Editing a nanobody against a Desulfurella DUF1844 protein

The target is a DUF1844 domain-containing protein from Desulfurella, possibly a single domain of it: MTFEEFILSVAGGAYVQLGIVEDPFDNTKKIDLDMAKASIELLEMLKEKTKNNLTKDEQDLIDSIIYDLNEKYNEKQNKQVRQ

The starting binder is a nanobody, numbered sequentially along its chain: QVQLQESGGGLVQAGGSLTLSCAVSGLSISGYEVGWFRQAPGKEREFVAAIEPVGDPTYYTDSVKGRFTISRDNAKNTVFLQMNSLKPEDTAVYYCAAVRRFYDDDYSDADGYKYWGQGTQVTVSS

In silico complex, binder last:
């Protein structure tokens, strides 16, 4: 398993928890913002622990995924607050 | 330097099959959205298929659904387009394209892709 494969796997879980991707067990879309946030925080921790040890492409990948997940998290959080 | 190189095109009879390959250098395709587009003479470039970087969901234009399959092999850094049951209307130059993007509804918009190959000709005779 490469670093990229691992990061994409964690991101996939977060996309499911944001309701963007269907749950692979039941093919439904459900939102769990607490779990989504935990997955994003895991990626942020991995980014910090691997600081100065990533290739340019690996760094760009984890930065781009964290950015995208935060954008989608904020969008989903705003929709749940607004009625 | 990023390079996308298509191969596997050629002349085939209607009902036949071809496999197109897009070999990529300068980036790892596992983190990129990759699409196939095609352009027939006198027509605009049109979307054929795309594969997303997370979970590998695939998308197809309606005219190729059930006949074409996009897939990727991350170990070879290569994306494939398996084309079955080919028709004369599939005749075109086929291009692969890539962009770092995740779950975006614009996968069919050629203007959203950053890196492009030079294309490979597919000709389907009746």
């Amino acid at each position: 398993m490469t670093f990229e494969e691992f990061i994409l796997s964690v991101a996939g879980g977060a996309y499911v928890q944001l309701g963007i991707v269907e749950d692979p067990f039941d093919n439904t879309k459900k939102i769990d913002l607490d779990m989504a946030k935990a997955s994003i925080e895991l990626l942020e921790m991995l980014k910090e622990k691997t600081k100065n040890n990533l290739t340019k492409d690996e760094q760009d990948l984890i930065d781009s995924i964290i950015y995208d997940l935060n954008e989608k998290y904020n969008e989903k959080q705003n929709k749940q607050v607004r009625q | 330097q990023v390079q996308l190189q298509e191969s596997g095109g050629g002349l085939v009879q209607a009902g036949g099959s071809l496999t197109l390959s897009c070999a990529v250098s300068g980036l790892s395709i596992s983190g990129y959205e990759v699409g196939w587009f095609r352009q027939a003479p006198g027509k605009e470039r049109e979307f054929v298929a795309a594969i997303e970087p997370v979970g590998d969901p695939t998308y197809y234009t309606d005219s190729v659904k059930g006949r074409f399959t996009i897939s990727r092999d991350n170990a070879k850094n290569t994306v494939f387009l398996q084309m079955n049951s080919l028709k004369p209307e599939d005749t075109a130059v086929y291009y692969c394209a890539a962009v770092r993007r995740f779950y975006d509804d614009d996968y069919s918009d050629a203007d959203g892709y950053k890196y492009w190959g030079q294309g490979t000709q597919v000709t389907v005779s009746s």

All structures and outcomes here are model predictions, not experimental results.

The first variant pairs G31R with Y32N in the binder's CDR1 loop. G31 grazes target L8 and L61, and Y32 grazes target D57 and D60. This variant shows much poorer predicted binding than the starting design, and the model cannot place it reliably. Arginine may crowd the leucines, but the effects of the two edits cannot be separated.

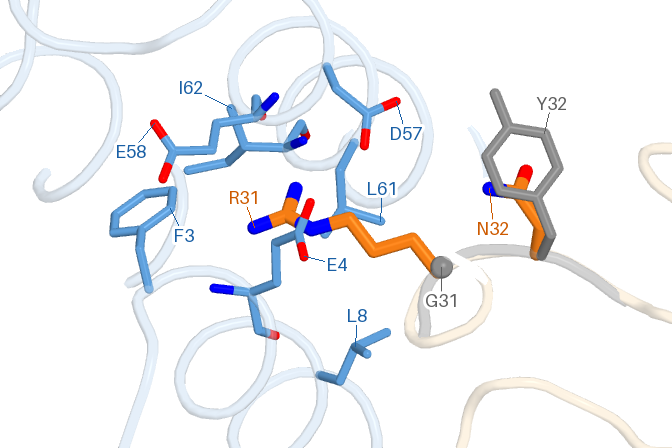
G31R and Y32N, overlaid on the earlier pose near target E4, L8, D57 and L61, with old side chains gray, new ones orange and target residues blue. Throughout, dashed lines are the polar contacts of just the one model drawn; the text follows the consensus of the predictions, so the two can differ.

R100N edits CDR3, where the binder's arginine forms salt bridges with target D57 and D60 and lies against L61 and S64. The edit greatly weakens predicted binding, leaving no trustworthy pose. Asparagine is short and neutral, so it probably cannot replace a long, positive side chain beside these aspartates.

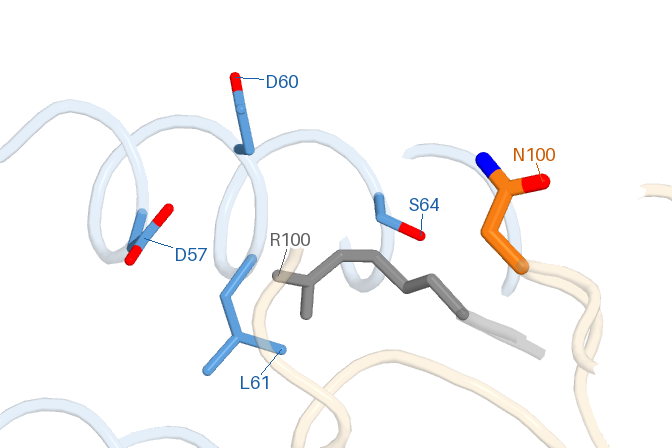
R100N with target D57, D60, L61 and S64.

R100K puts lysine at the same site beside target D57 and D60. Its predicted binding is weaker than that of the running best, still the starting design. Lysine touches only target S64, and the salt bridges are gone. Binder F102 also loses target L61, and binder S28 trades its backbone hydrogen bond to D57 for simple contact. Charge alone seems insufficient: arginine's broad, flat guanidinium group may span the aspartates in a way that lysine's amine cannot.

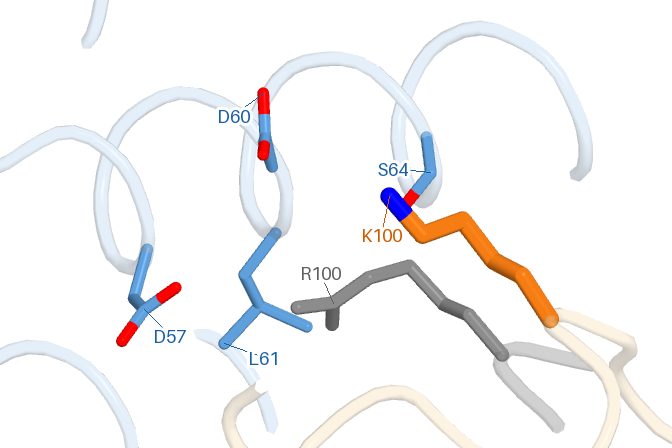
R100K with target D57, D60, L61 and S64.

F102W enlarges a CDR3 ring that rests on target L61, S64, I65 and D68, while its backbone hydrogen-bonds to K72. The binder is predicted to bind about as well as before, and F102 stays. Tryptophan reaches target L8 and hydrogen-bonds to S64, but binder S28 loses its backbone bond to D57, and binder V54 shifts from target Y15 to L8. The gains and losses may cancel.

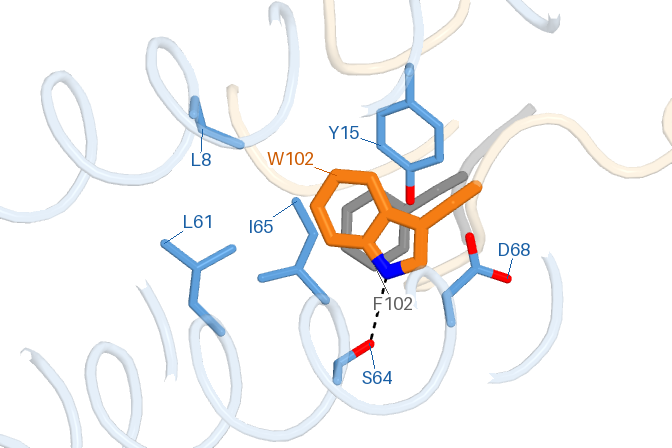
F102W with target L8, L61, S64, I65 and D68.

Next come L27V in CDR1 and Y103K in CDR3. Binder L27 only brushes target D57, whereas Y103 nestles against target Y15, I20 and V21. This binder is predicted to bind far more weakly than the running best, and its placement is uncertain. Swapping a ring for a charge on a hydrophobic patch is a plausible cause, though L27V may contribute.

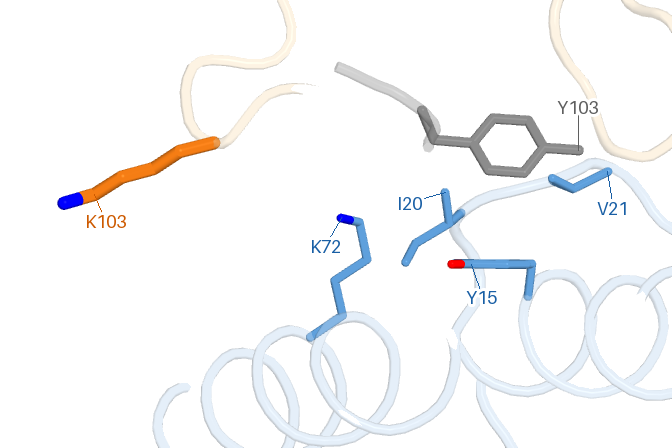
Y103K, overlaid on the earlier pose, with target Y15, I20 and V21.

G55L adds a side chain in CDR2, where the binder's glycine has no lasting contact with the target. The variant shows better predicted binding and becomes the running best. Leucine settles against target G12 and V21. Because G12 has no side chain, it likely leaves an exposed spot on its helix that a nonpolar group can cover.

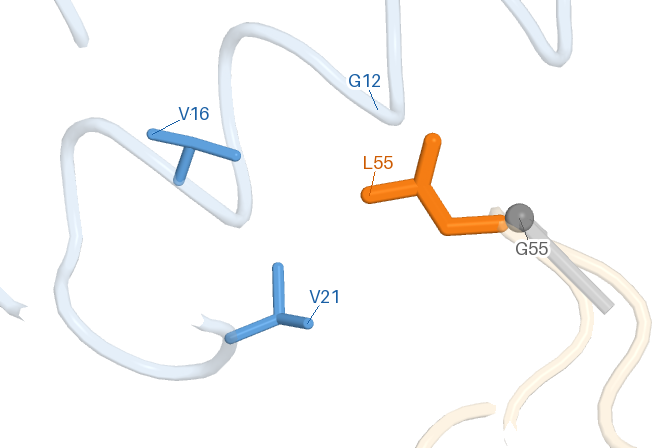
G55L with target G12, V16 and V21.

Y103F removes the hydroxyl from the binder ring that meets target Y15, I20 and V21. The edit strengthens predicted binding and is carried forward with G55L. Phenylalanine touches the same residues, so the contacts do not explain the gain. One possibility is that this greasy patch prefers a ring with no polar group to shield from water.

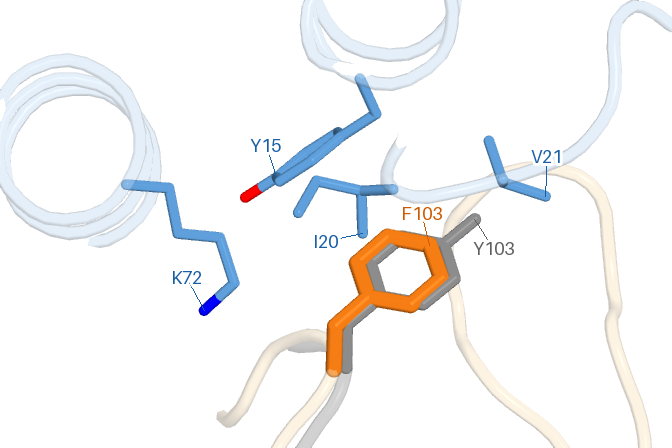
Y103F with target Y15, I20 and V21.

G31I places a branched side chain where the binder's glycine skims target L8 and L61. Predicted binding is much weaker than that of the running best. Isoleucine contacts target E4, E5 and L8, and binder S30 gains a hydrogen bond to E5. However, binder Y32 loses the hydrogen bond it makes to D57 in the running best, V54 moves from target Y15 to L8, and L55 leaves V21. The added bulk seems to push the binder out of position, so new contacts need not mean a better fit.

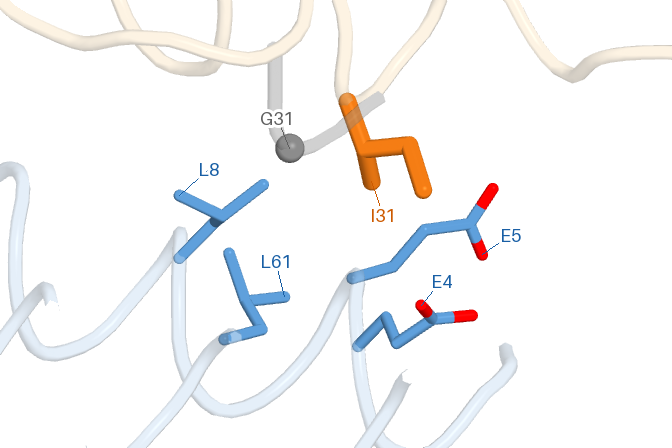
G31I with target E4, E5, L8 and L61.

S28D and Y32R both introduce charges into CDR1. In the running best, S28 lightly touches target E4 and D57, and Y32 hydrogen-bonds to D57. The binder ends up with far worse predicted binding and no dependable pose. Aspartate could be repelled by these acidic neighbours, and arginine may not reproduce tyrosine's bond, but neither edit is tested alone.

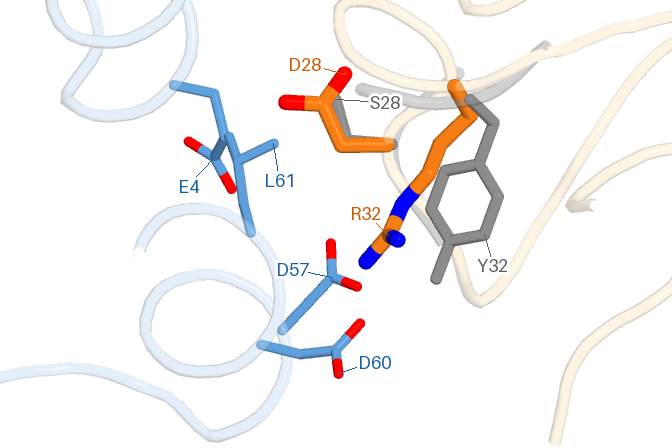
S28D and Y32R, overlaid on the earlier pose, with target E4, D57, D60 and L61.

G31V comes together with F103A, changing the binder glycine near target L8 and L61 and the ring against target Y15, I20 and V21. This binder is expected to bind much more weakly than the running best. Valine touches L61, while alanine keeps only Y15, which binder F102 now also contacts. Binder Y32 and R100 both lose their bonds to target D57. Crowding at 31 and a cavity at 103 could each contribute.

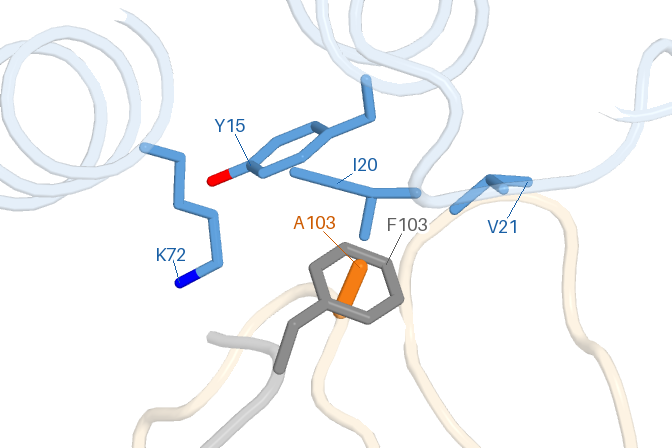
F103A with target Y15, I20 and V21.

P53T replaces a CDR2 proline that has only marginal contact with target L8. The variant shows poorer predicted binding. Threonine's contact with L8 is just as marginal, so the interface offers no clear explanation. Proline restricts the backbone and may help hold the loop that presents binder V54 and L55.

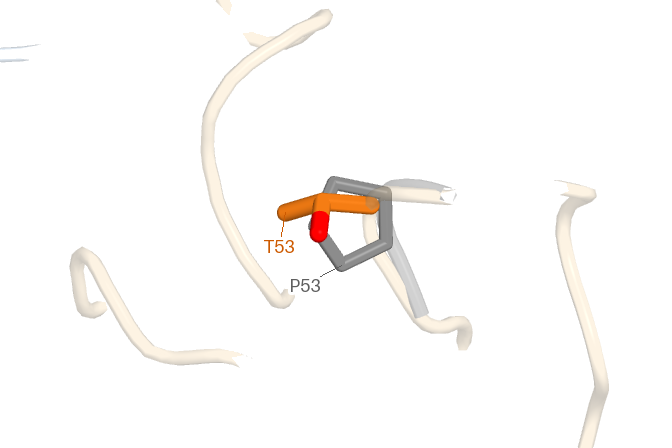
P53T, with no target residue close enough to be drawn.

F102L swaps the binder ring lying across target L61, S64, I65 and D68 for an aliphatic side chain. The edit sharply weakens predicted binding. Leucine loses L61 and the backbone bond to K72, and binder R100 no longer lies snugly against D60 and S64. Since tryptophan is tolerated here, the site appears to need a broad aromatic face, which may also support R100.

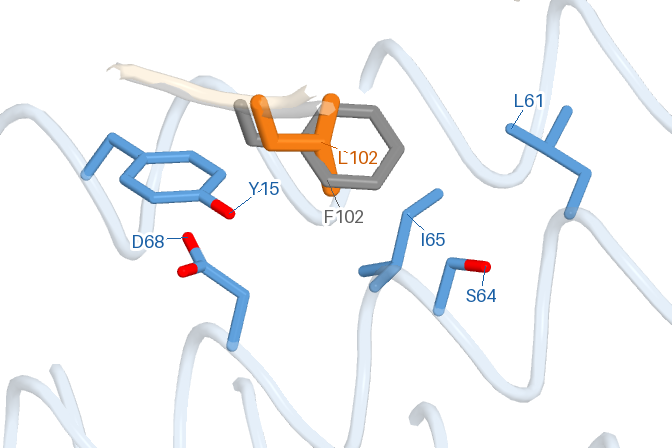
F102L with target L61, S64, I65 and D68.

Y32Q and L55F alter the binder's hydrogen-bond partner for target D57 and the leucine covering target G12 and V21. Predicted binding is far below that of the running best, and the model finds no convincing pose. Glutamine may fall short of D57, or phenylalanine may be too bulky over G12. This pairing cannot tell us which matters.

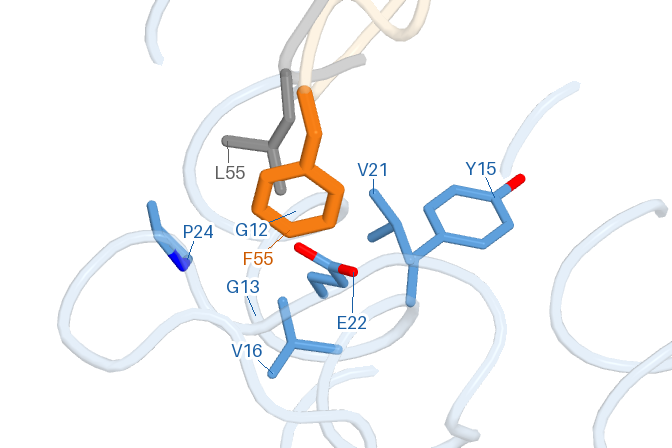
L55F, overlaid on the earlier pose, with target G12, Y15, V16 and V21.

F103K puts lysine, this time as a single edit, in place of the binder ring touching target Y15, I20 and V21. The binder ends up binding worse in the prediction. Lysine retains those contacts, probably through its hydrocarbon stem, and binder V54 gains target A11, but F102 loses its backbone bond to K72. A flexible, charged chain seems a poorer match for this patch than a ring, and target K72 nearby may repel it.

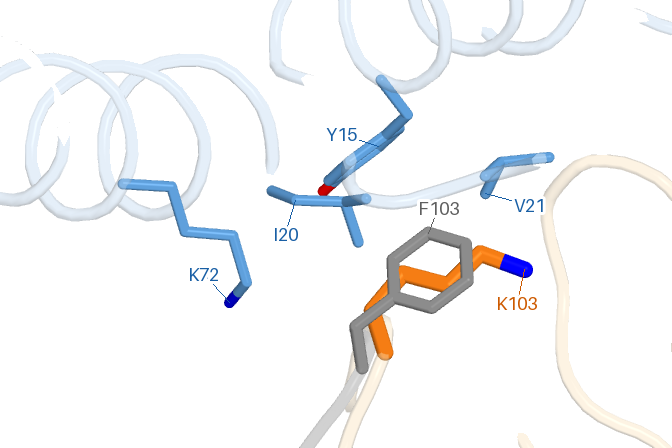
F103K with target Y15, I20, V21 and K72.

R100T replaces the binder arginine, which in the running best hydrogen-bonds to the backbone of target D57 as well as forming salt bridges with D57 and D60. This binder is predicted to bind far more weakly, and no reliable complex emerges. Like asparagine, threonine presumably lacks both the reach and the charge.

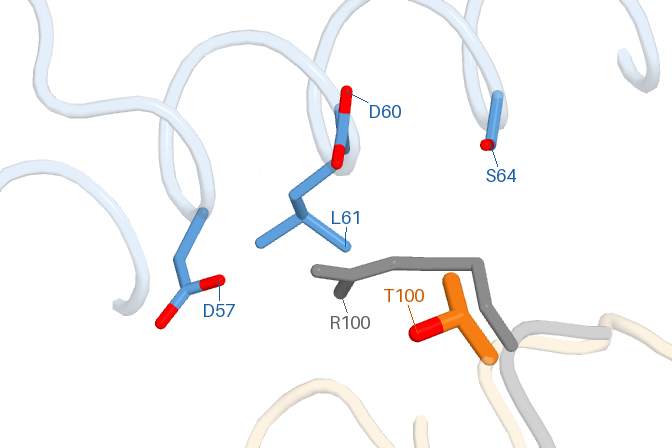
R100T with target D57, D60, L61 and S64.

R100D reverses the charge of that same binder residue, the partner of target D57 and D60. The variant shows much poorer predicted binding, again without a credible pose. Repulsion between aspartates is likely, although the neutral replacements suggest that losing arginine is costly enough by itself.

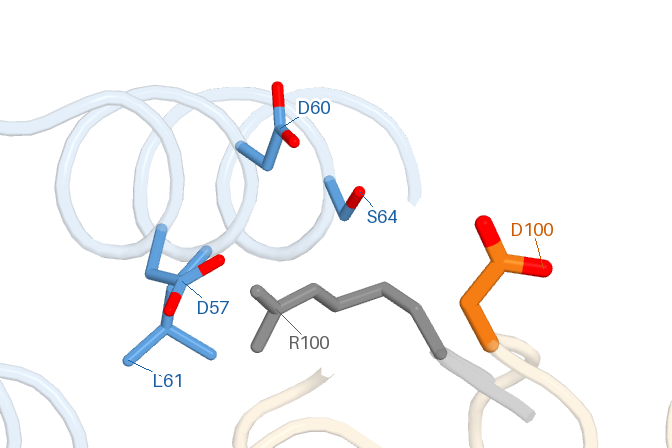
R100D with target D57, D60, L61 and S64.

L55P puts proline in CDR2, where the binder's leucine covers target G12 and V21. The edit greatly weakens predicted binding. Proline keeps V21 but loses G12, binder V54 picks up target L8, and binder Y32 loses its bond to D57. Proline probably reaches less far than leucine and may distort a loop that originally had flexible glycine here.

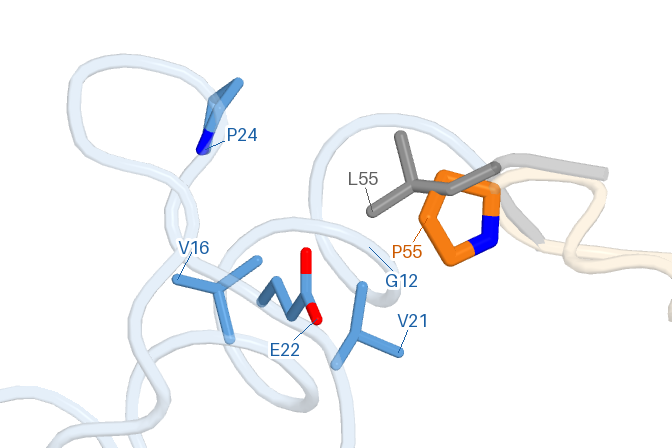
L55P with target G12, V16 and V21.

V34A in CDR1 is combined with D56L in CDR2, and neither original binder residue has a persistent target contact. Predicted binding is stronger than that of the running best, so both edits are kept. The new residues make no lasting contact either, leaving the gain unexplained. They might adjust the loops, or removing a negative charge might help near an acidic target, but neither edit can be credited alone.

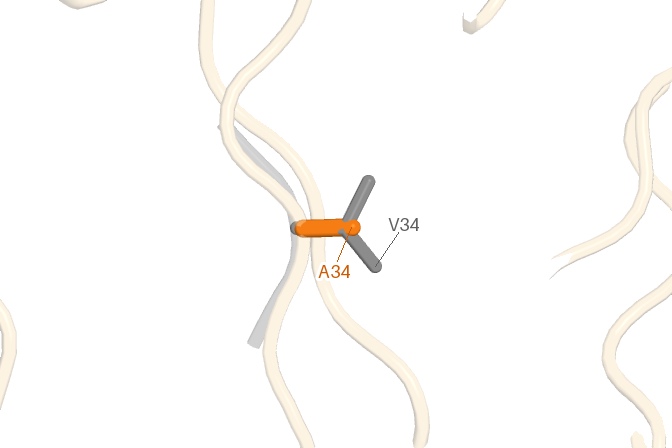
V34A, with no target residue close enough to be drawn.

The overall best design carries V34A, G55L, D56L and Y103F. It is predicted to bind far better than the start, and its interface is modelled with confidence. Its sequence is: QVQLQESGGGLVQAGGSLTLSCAVSGLSISGYEAGWFRQAPGKEREFVAAIEPVLLPTYYTDSVKGRFTISRDNAKNTVFLQMNSLKPEDTAVYYCAAVRRFFDDDYSDADGYKYWGQGTQVTVSS

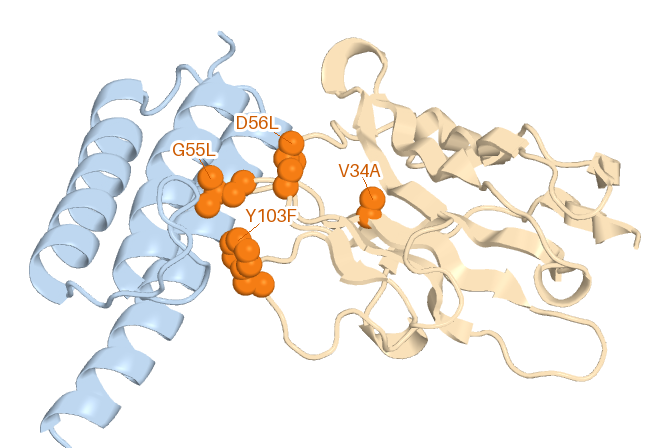
The whole final complex, with the target pale blue, the binder pale orange and side chains that differ from the start as orange spheres.

For this largely helical site, the predictions favor a binder anchored by CDR3. Position 100 wants arginine to pair with target D57 and D60, and even lysine falls short. Position 102 wants an aromatic ring, phenylalanine or tryptophan, across target L61, S64, I65 and D68. At 103, phenylalanine suits target Y15, I20 and V21 better than tyrosine or lysine does.

Around that anchor, the predictions favor leucine at binder position 55 over target G12, with P53 retained and V54 against target Y15. In CDR1, S28 and S30 supply hydrogen bonds to target E4, and glycine is the preferred residue among those tried at 31. Keeping Y32 is prudent, though it is only ever changed alongside other edits, and A34 and L56 are supported only as a pair. The predictions argue against bulk at 31, proline at 55, leucine at 102, lysine at 103 and, above all, a short neutral or acidic side chain at 100.